Q: The target is a transposon-transfer assisting family protein from Eubacteriales.

Target sequence: MMFTVEEMNLIRAMDHTCRRMAIFDIKTSIPNIEDHELKELCEKALKKISAMTDADFAAIDFAVYEEVEENE

Starting minibinder: NNLSGGERMAEKVTELYKILVKNYEKAIPEWKVALKVAQESGAGNAEEVVAELKAIIPHAERFLEELRAALAQ

Here is the predicted structure of the unmutated complex.
């Protein structure tokens, strides 16, 4: 499962300790989001996170998003 | 367009931080109550629930502090 740079930035702002916590943060946030672009981004991220396993999620290092999008 | 992509993302993250602060301010007390209930219950899965909440609550308190600090900037 690949996240876009925007999705990585979004998840990094959340508690990404485990898949369950990230889902909790996204699900509880969506009803309160006013920015339609942010809401859509959260819904897309939620769909991707929900489709993966806990182990797949735990293997992702959201703190190093440049590793996914940039090569030096 | 009067904002760059990075500035628009920062505005979105700021809205998200505000929402998350509110959510965590509500959730942490609820999780503390759930921990107490699980510790007293003796239910078959109580040890797993207790262990999870004992790990989650202090992490969430630190995360809430980080969210507040991010908004103060």
């Amino acid at each position: 499962m690949m996240f876009t740079v925007e999705e990585m930035n979004l998840i990094r702002a959340m508690d990404h300790t485990c898949r369950r916590m990230a889902i909790f943060d996204i699900k509880t946030s969506i009803p309160n989001i006013e920015d339609h672009e942010l809401k859509e981004l959260c819904e897309k991220a939620l769909k991707k996170i929900s489709a993966m396993t806990d182990a797949d999620f735990a293997a992702i290092d959201f703190a190093v998003y440049e590793e996914v999008e940039e090569n030096e | 367009n009067n904002l760059s992509g990075g500035e628009r993302m920062a505005e979105k993250v700021t809205e998200l931080y505000k929402i998350l602060v509110k959510n965590y301010e509500k959730a942490i007390p609820e999780w503390k109550v759930a921990l107490k209930v699980a510790q007293e219950s003796g239910a078959g899965n109580a040890e797993e629930v207790v262990a999870e909440l004992k790990a989650i609550i202090p992490h969430a308190e630190r995360f809430l502090e980080e969210l507040r600090a991010a908004l103060a900037q």

A: All structures and binding effects discussed here are computed by a model rather than measured.

Q: With the starting binder as the reference, is predicted binding lower or higher after L16R?

A: Much lower. In the reference, L16 on the binder's first helix rests against target L10 and M14. With arginine, the model finds no reliable binding pose, probably because a long, charged side chain suits this hydrophobic patch poorly.

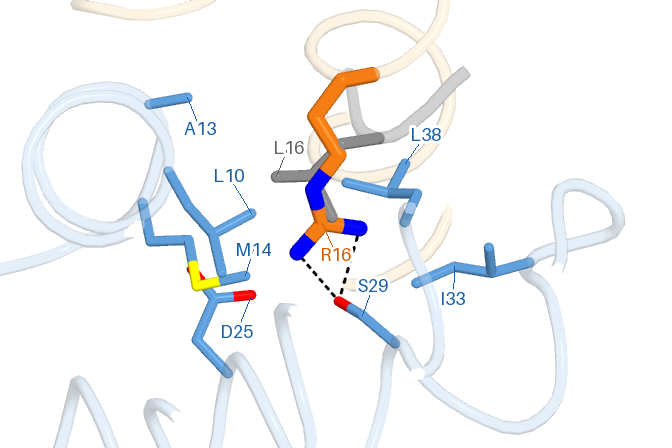
L16R near target L10, M14 and L38, with the old side chain gray, the new one orange and target residues blue. Here and below, any dashes link polar atoms that lie close in one sampled model; the text goes by what most predictions agree on, which may be fewer bonds.

Q: Does L16Y/H59E do anything to predicted binding?

A: Yes, it weakens it greatly, leaving the pose uncertain. Tyrosine may crowd the leucine's site. On the second helix, binder H59 hydrogen-bonds to target D15 and T17, and glutamate could be repelled by that aspartate. Either mutation could be responsible.

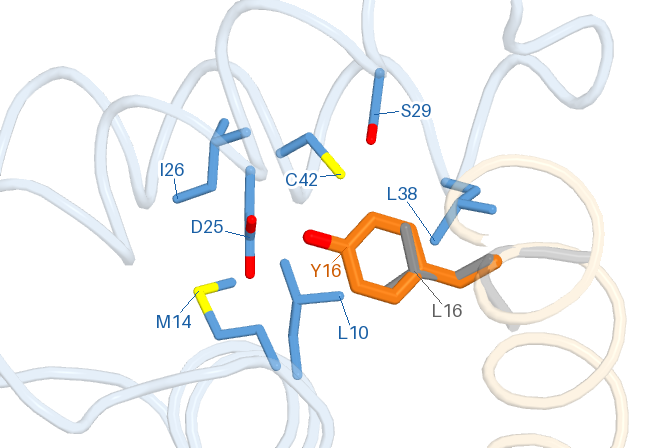
L16Y among target L10, M14, L38 and C42.

Q: Would I19Y/N23H be expected to bind less well than the reference?

A: Yes, far less well. Binder I19 nestles against target S29, N32 and I33, while binder N23 hydrogen-bonds to the side chain and backbone of target T28. Two rings may be hard to accommodate here, but there is no dependable pose to show it.

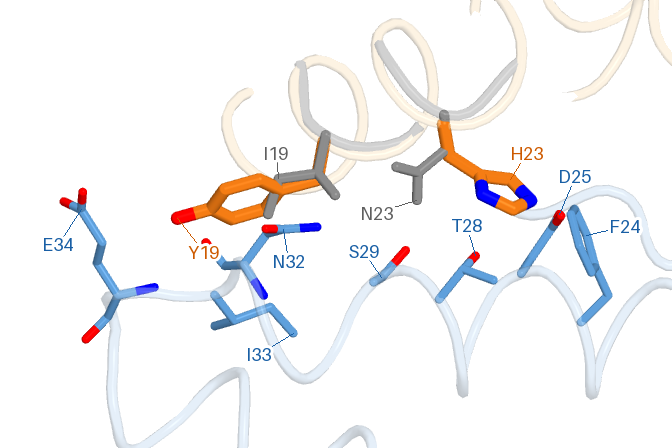
I19Y/N23H overlaid on the reference pose, beside target T28, S29, N32 and I33.

Q: Is modelled binding lower or higher after K12I?

A: Lower. Binder K12 lies against target E37 and L38 and forms a salt bridge with E37, whereas isoleucine keeps only the L38 contact. Binder E15 also loses its hydrogen bond to the target's E34 backbone. Isoleucine's branched shape may compensate poorly for these losses.

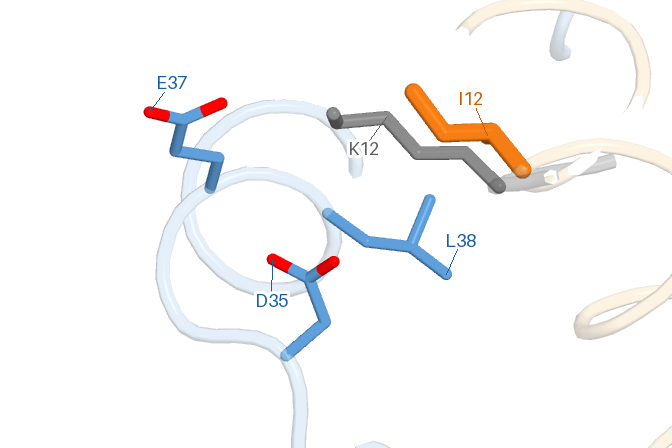
K12I beside target D35, E37 and L38.

Q: Does M9N/I19T change predicted binding at all?

A: Yes, it weakens it. Binder M9 touches target N9, but its replacement finds no lasting partner. Threonine at binder position 19 keeps target S29 and gives up N32 and I33. Both mutations trim nonpolar surface, which may explain the decline.

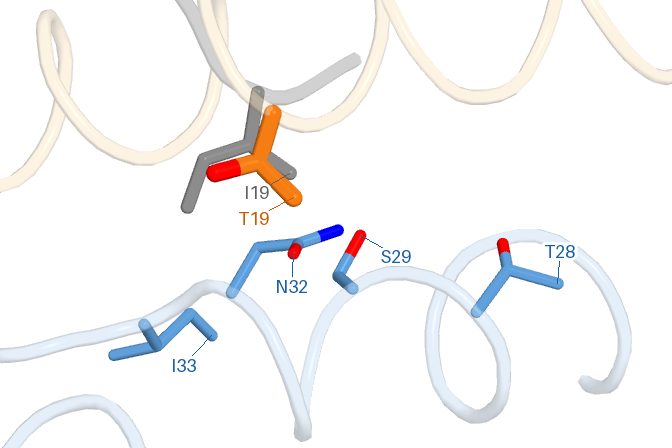
I19T beside target S29, N32 and I33.

Q: Would L20V/F63N bind less well in the model?

A: Yes, less well. Binder L20 sits against target M14 and D25, which the shorter valine only grazes. Binder F63 covers target M14 and D15, while asparagine hydrogen-bonds to D15 but leaves M14. Uncovering that methionine is a plausible shared cost.

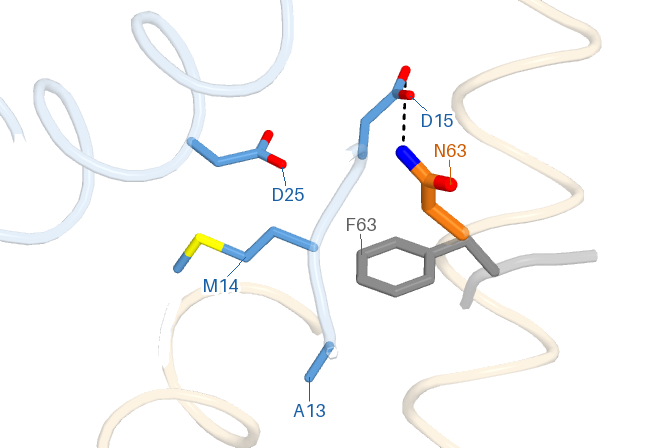
F63N beside target M14 and D15.

Q: Is predicted binding lower or higher after I19M/E52D?

A: Much lower, and the model cannot place the binder reliably. Binder E52 has no persistent target contact, so suspicion falls on replacing I19 with a longer, more flexible side chain beside target S29, N32 and I33. The pair does not isolate that effect.

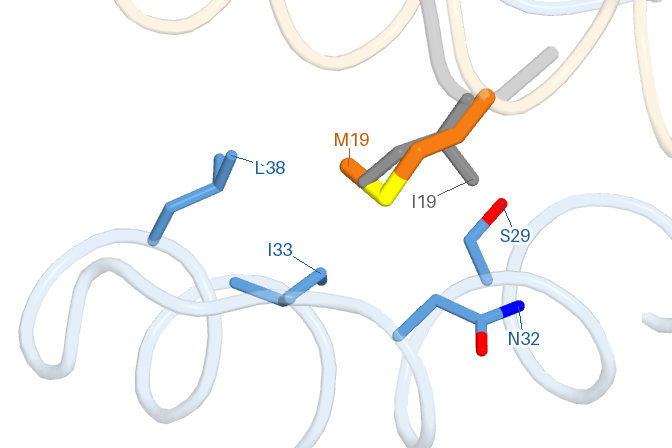
I19M near target S29, N32, I33 and L38.

Q: Does M9S do anything to computed binding?

A: Yes, it weakens it. The binder's methionine reaches target N9, whereas serine holds no stable contact. As this mutation comes alone, it suggests that methionine's reach and packing are useful here.

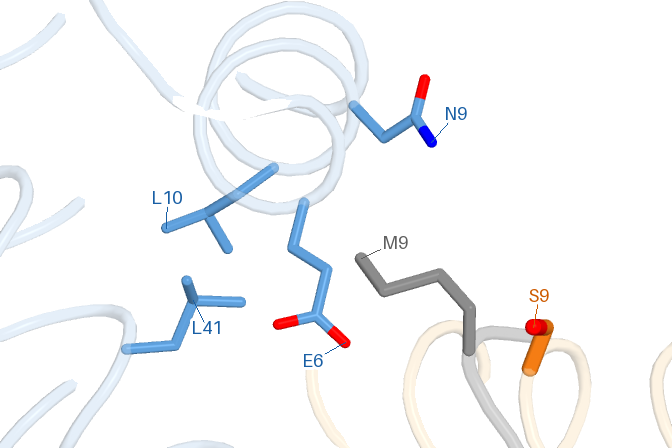
M9S near target E6, N9 and L10.

Q: Would V13R/Y24G be expected to bind less well?

A: Yes, far less well, with no trustworthy pose. Binder Y24 both leans on and hydrogen-bonds to target D25. Glycine removes that side chain and may loosen the helix. Binder V13 only brushes target A13, but a bulky arginine could also be disruptive.

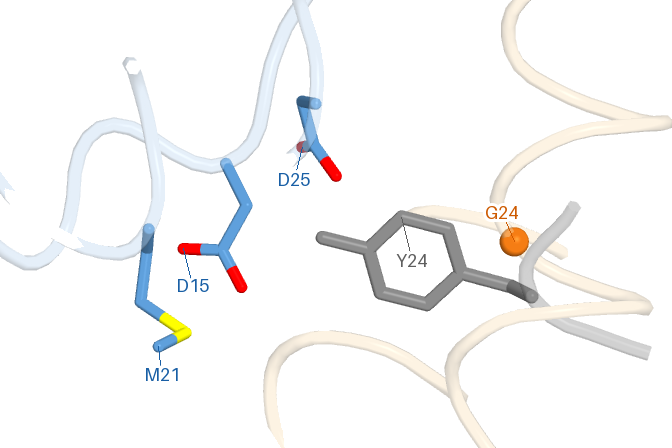
Y24G near target D15, M21 and D25.

Q: Is predicted binding lower or higher after N23L?

A: Neither; it is essentially the same, so the reference stays. The binder trades its hydrogen bonds to target T28 for leucine packing against target F24 and T28. The two kinds of contact seem to balance.

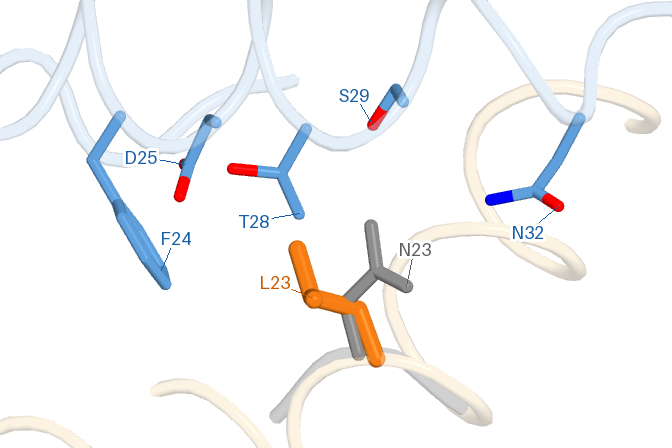
N23L beside target F24 and T28.

Q: Does L20Y/E52Y affect modelled binding?

A: Yes, it weakens it sharply, and no convincing pose emerges. Tyrosine may fit poorly where binder L20 meets target M14 and D25. Binder E52 has no regular target partner to lose, though its mutation could still contribute.

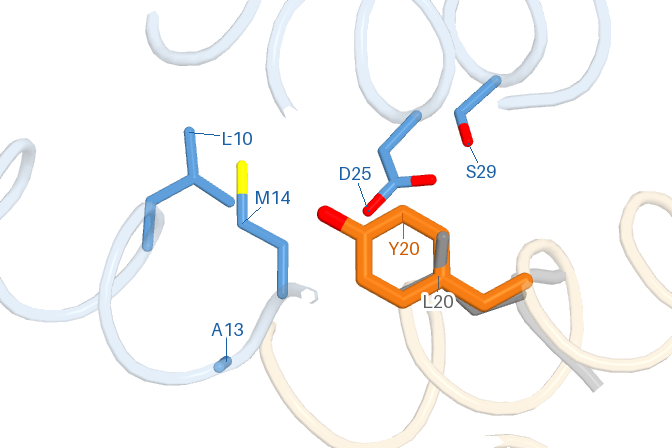
L20Y among target M14, D25 and S29.

Q: Would H59Y be predicted to bind less well than the reference?

A: Yes, less well. Histidine's hydrogen bonds to target D15 and T17 disappear, and tyrosine scarcely meets T17. Binder L16 also loses contact with target L10 and M14, suggesting that the larger ring shifts how the binder sits.

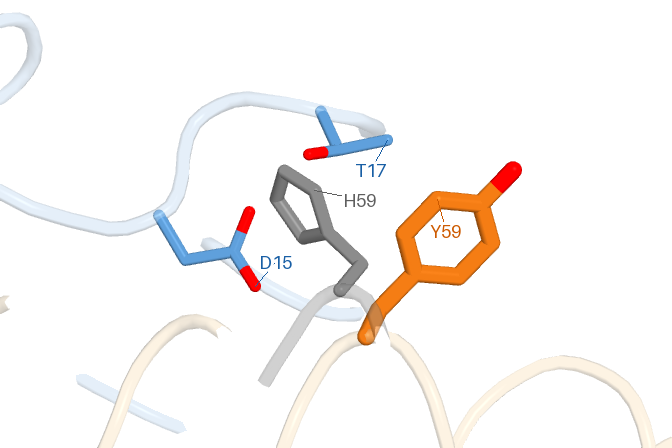
H59Y beside target D15 and T17.

Q: Is predicted binding lower or higher after I56L?

A: Higher, and this design becomes the reference. On the binder's second helix, I56 has no consistent target contact, but leucine reaches target M21. Moving the branch one carbon outward apparently lets a side chain of the same size add hydrophobic packing.

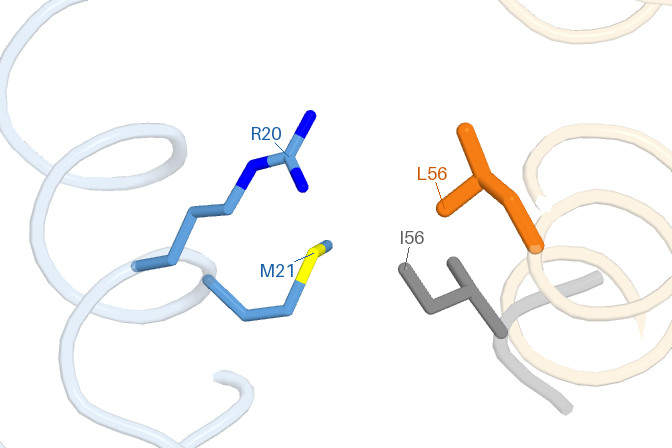
I56L beside target R20 and M21.

Q: Does M9K/I19S do anything to predicted binding?

A: Yes, it weakens it greatly. In this reference, binder M9 contacts target E6, N9 and L10, while lysine only skims N9. Serine at binder position 19 hydrogen-bonds to target S29 and N32 but loses packing against N32 and I33. The new polar contacts seem unable to repay the combined losses.

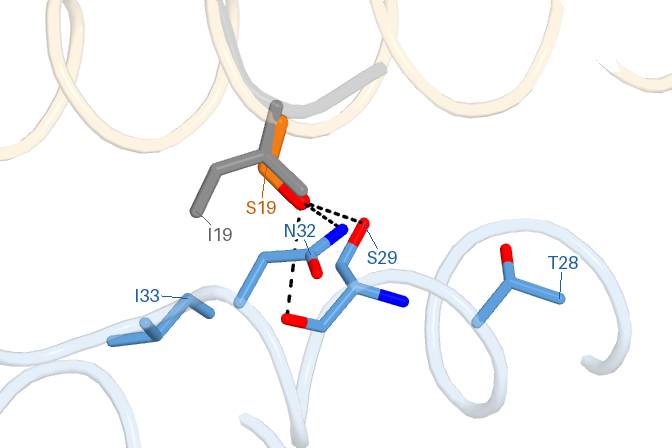
I19S beside target S29, N32 and I33.

Q: Would K12L/I19V bind less well in the model?

A: No, it would bind better, and both mutations join I56L in the reference. Binder L12 gives up lysine's salt bridges to target D35 and E37 but lies against both, as well as L38, and binder R8 gains a salt bridge to D35. Binder V19 keeps target S29 and N32, and binder N23 gains hydrogen bonds to both. Given K12I, shape may matter at position 12, but neither mutation can take the credit alone.

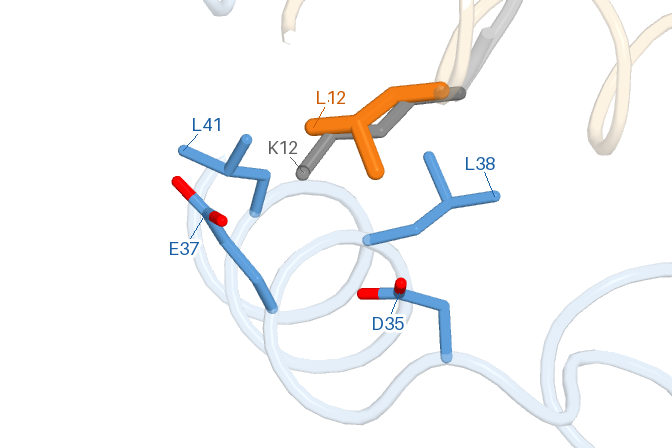
K12L beside target D35, E37 and L38.

Q: Is computed binding lower or higher after Y17R/A60S?

A: Higher, so both are carried forward. Binder Y17 rests on target A13, which arginine hardly reaches, and binder S60 makes a glancing contact with target M21 where alanine has no steady one. Binder Y24 gains target F24, while binder N23 loses its bond to target N32. These contacts do not clearly explain the gain.

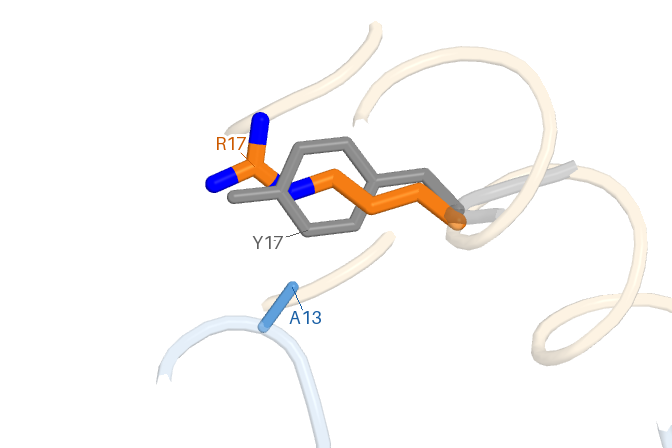
Y17R beside target A13.

Q: Does L12K/L20Y change predicted binding?

A: Yes, it weakens it greatly. Lysine regains its salt bridges to target D35 and E37, and tyrosine keeps target M14 and D25 while adding S29. However, binder R8 loses its bridge to D35, and binder L16 loses target M14 and L38. Tyrosine may displace neighbouring packing, consistent with L20Y/E52Y, though neither design isolates it.

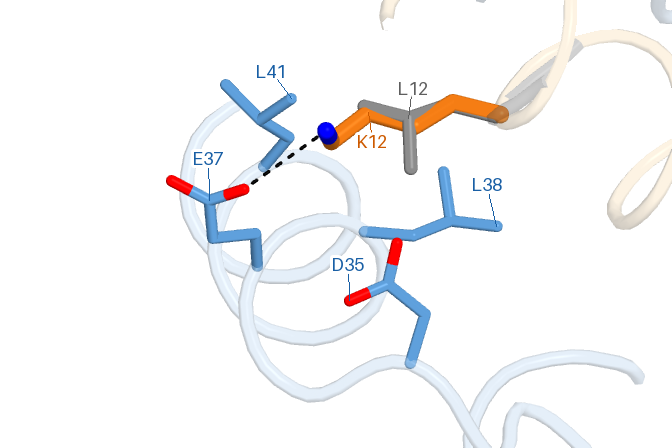
L12K beside target D35, E37, L38 and L41.

Q: Which design comes out best overall?

A: The one carrying K12L/Y17R/I19V/I56L/A60S. It is predicted to bind far better than the start, and its interface is modelled with confidence.

Its sequence: NNLSGGERMAELVTELRKVLVKNYEKAIPEWKVALKVAQESGAGNAEEVVAELKALIPHSERFLEELRAALAQ

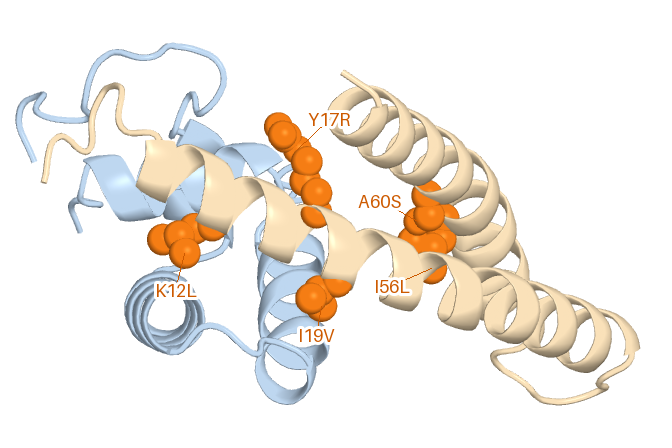
The whole final complex, with the target pale blue, the binder pale orange and side chains that differ from the start as orange spheres.

Q: What does this target want from a binder?

A: The predictions favor well-fitted hydrophobic side chains: binder L16, L20 and F63 around target M14, binder L56 on target M21, and binder M9 against target E6 and N9. They also favor the binder's L12 and V19 as a pair, the leucine by target D35, E37 and L38 and the valine by target S29 and N32.

Around this packing, they favor polar partners: binder H59 for target D15 and T17, binder Y24 for target D25, and a positive binder R8 for target D35 and E37. Binder position 23 can meet target T28 with either asparagine or leucine. Binder R17 and S60 help together, for unclear reasons.

On the binder, the predictions argue against arginine at 16, isoleucine at 12, serine at 9 and tyrosine at 59. Less certainly, because the evidence comes from paired mutations, they discourage tyrosine at 16 or 20, larger or polar residues at 19, and shrinking the side chains at 20, 24 or 63.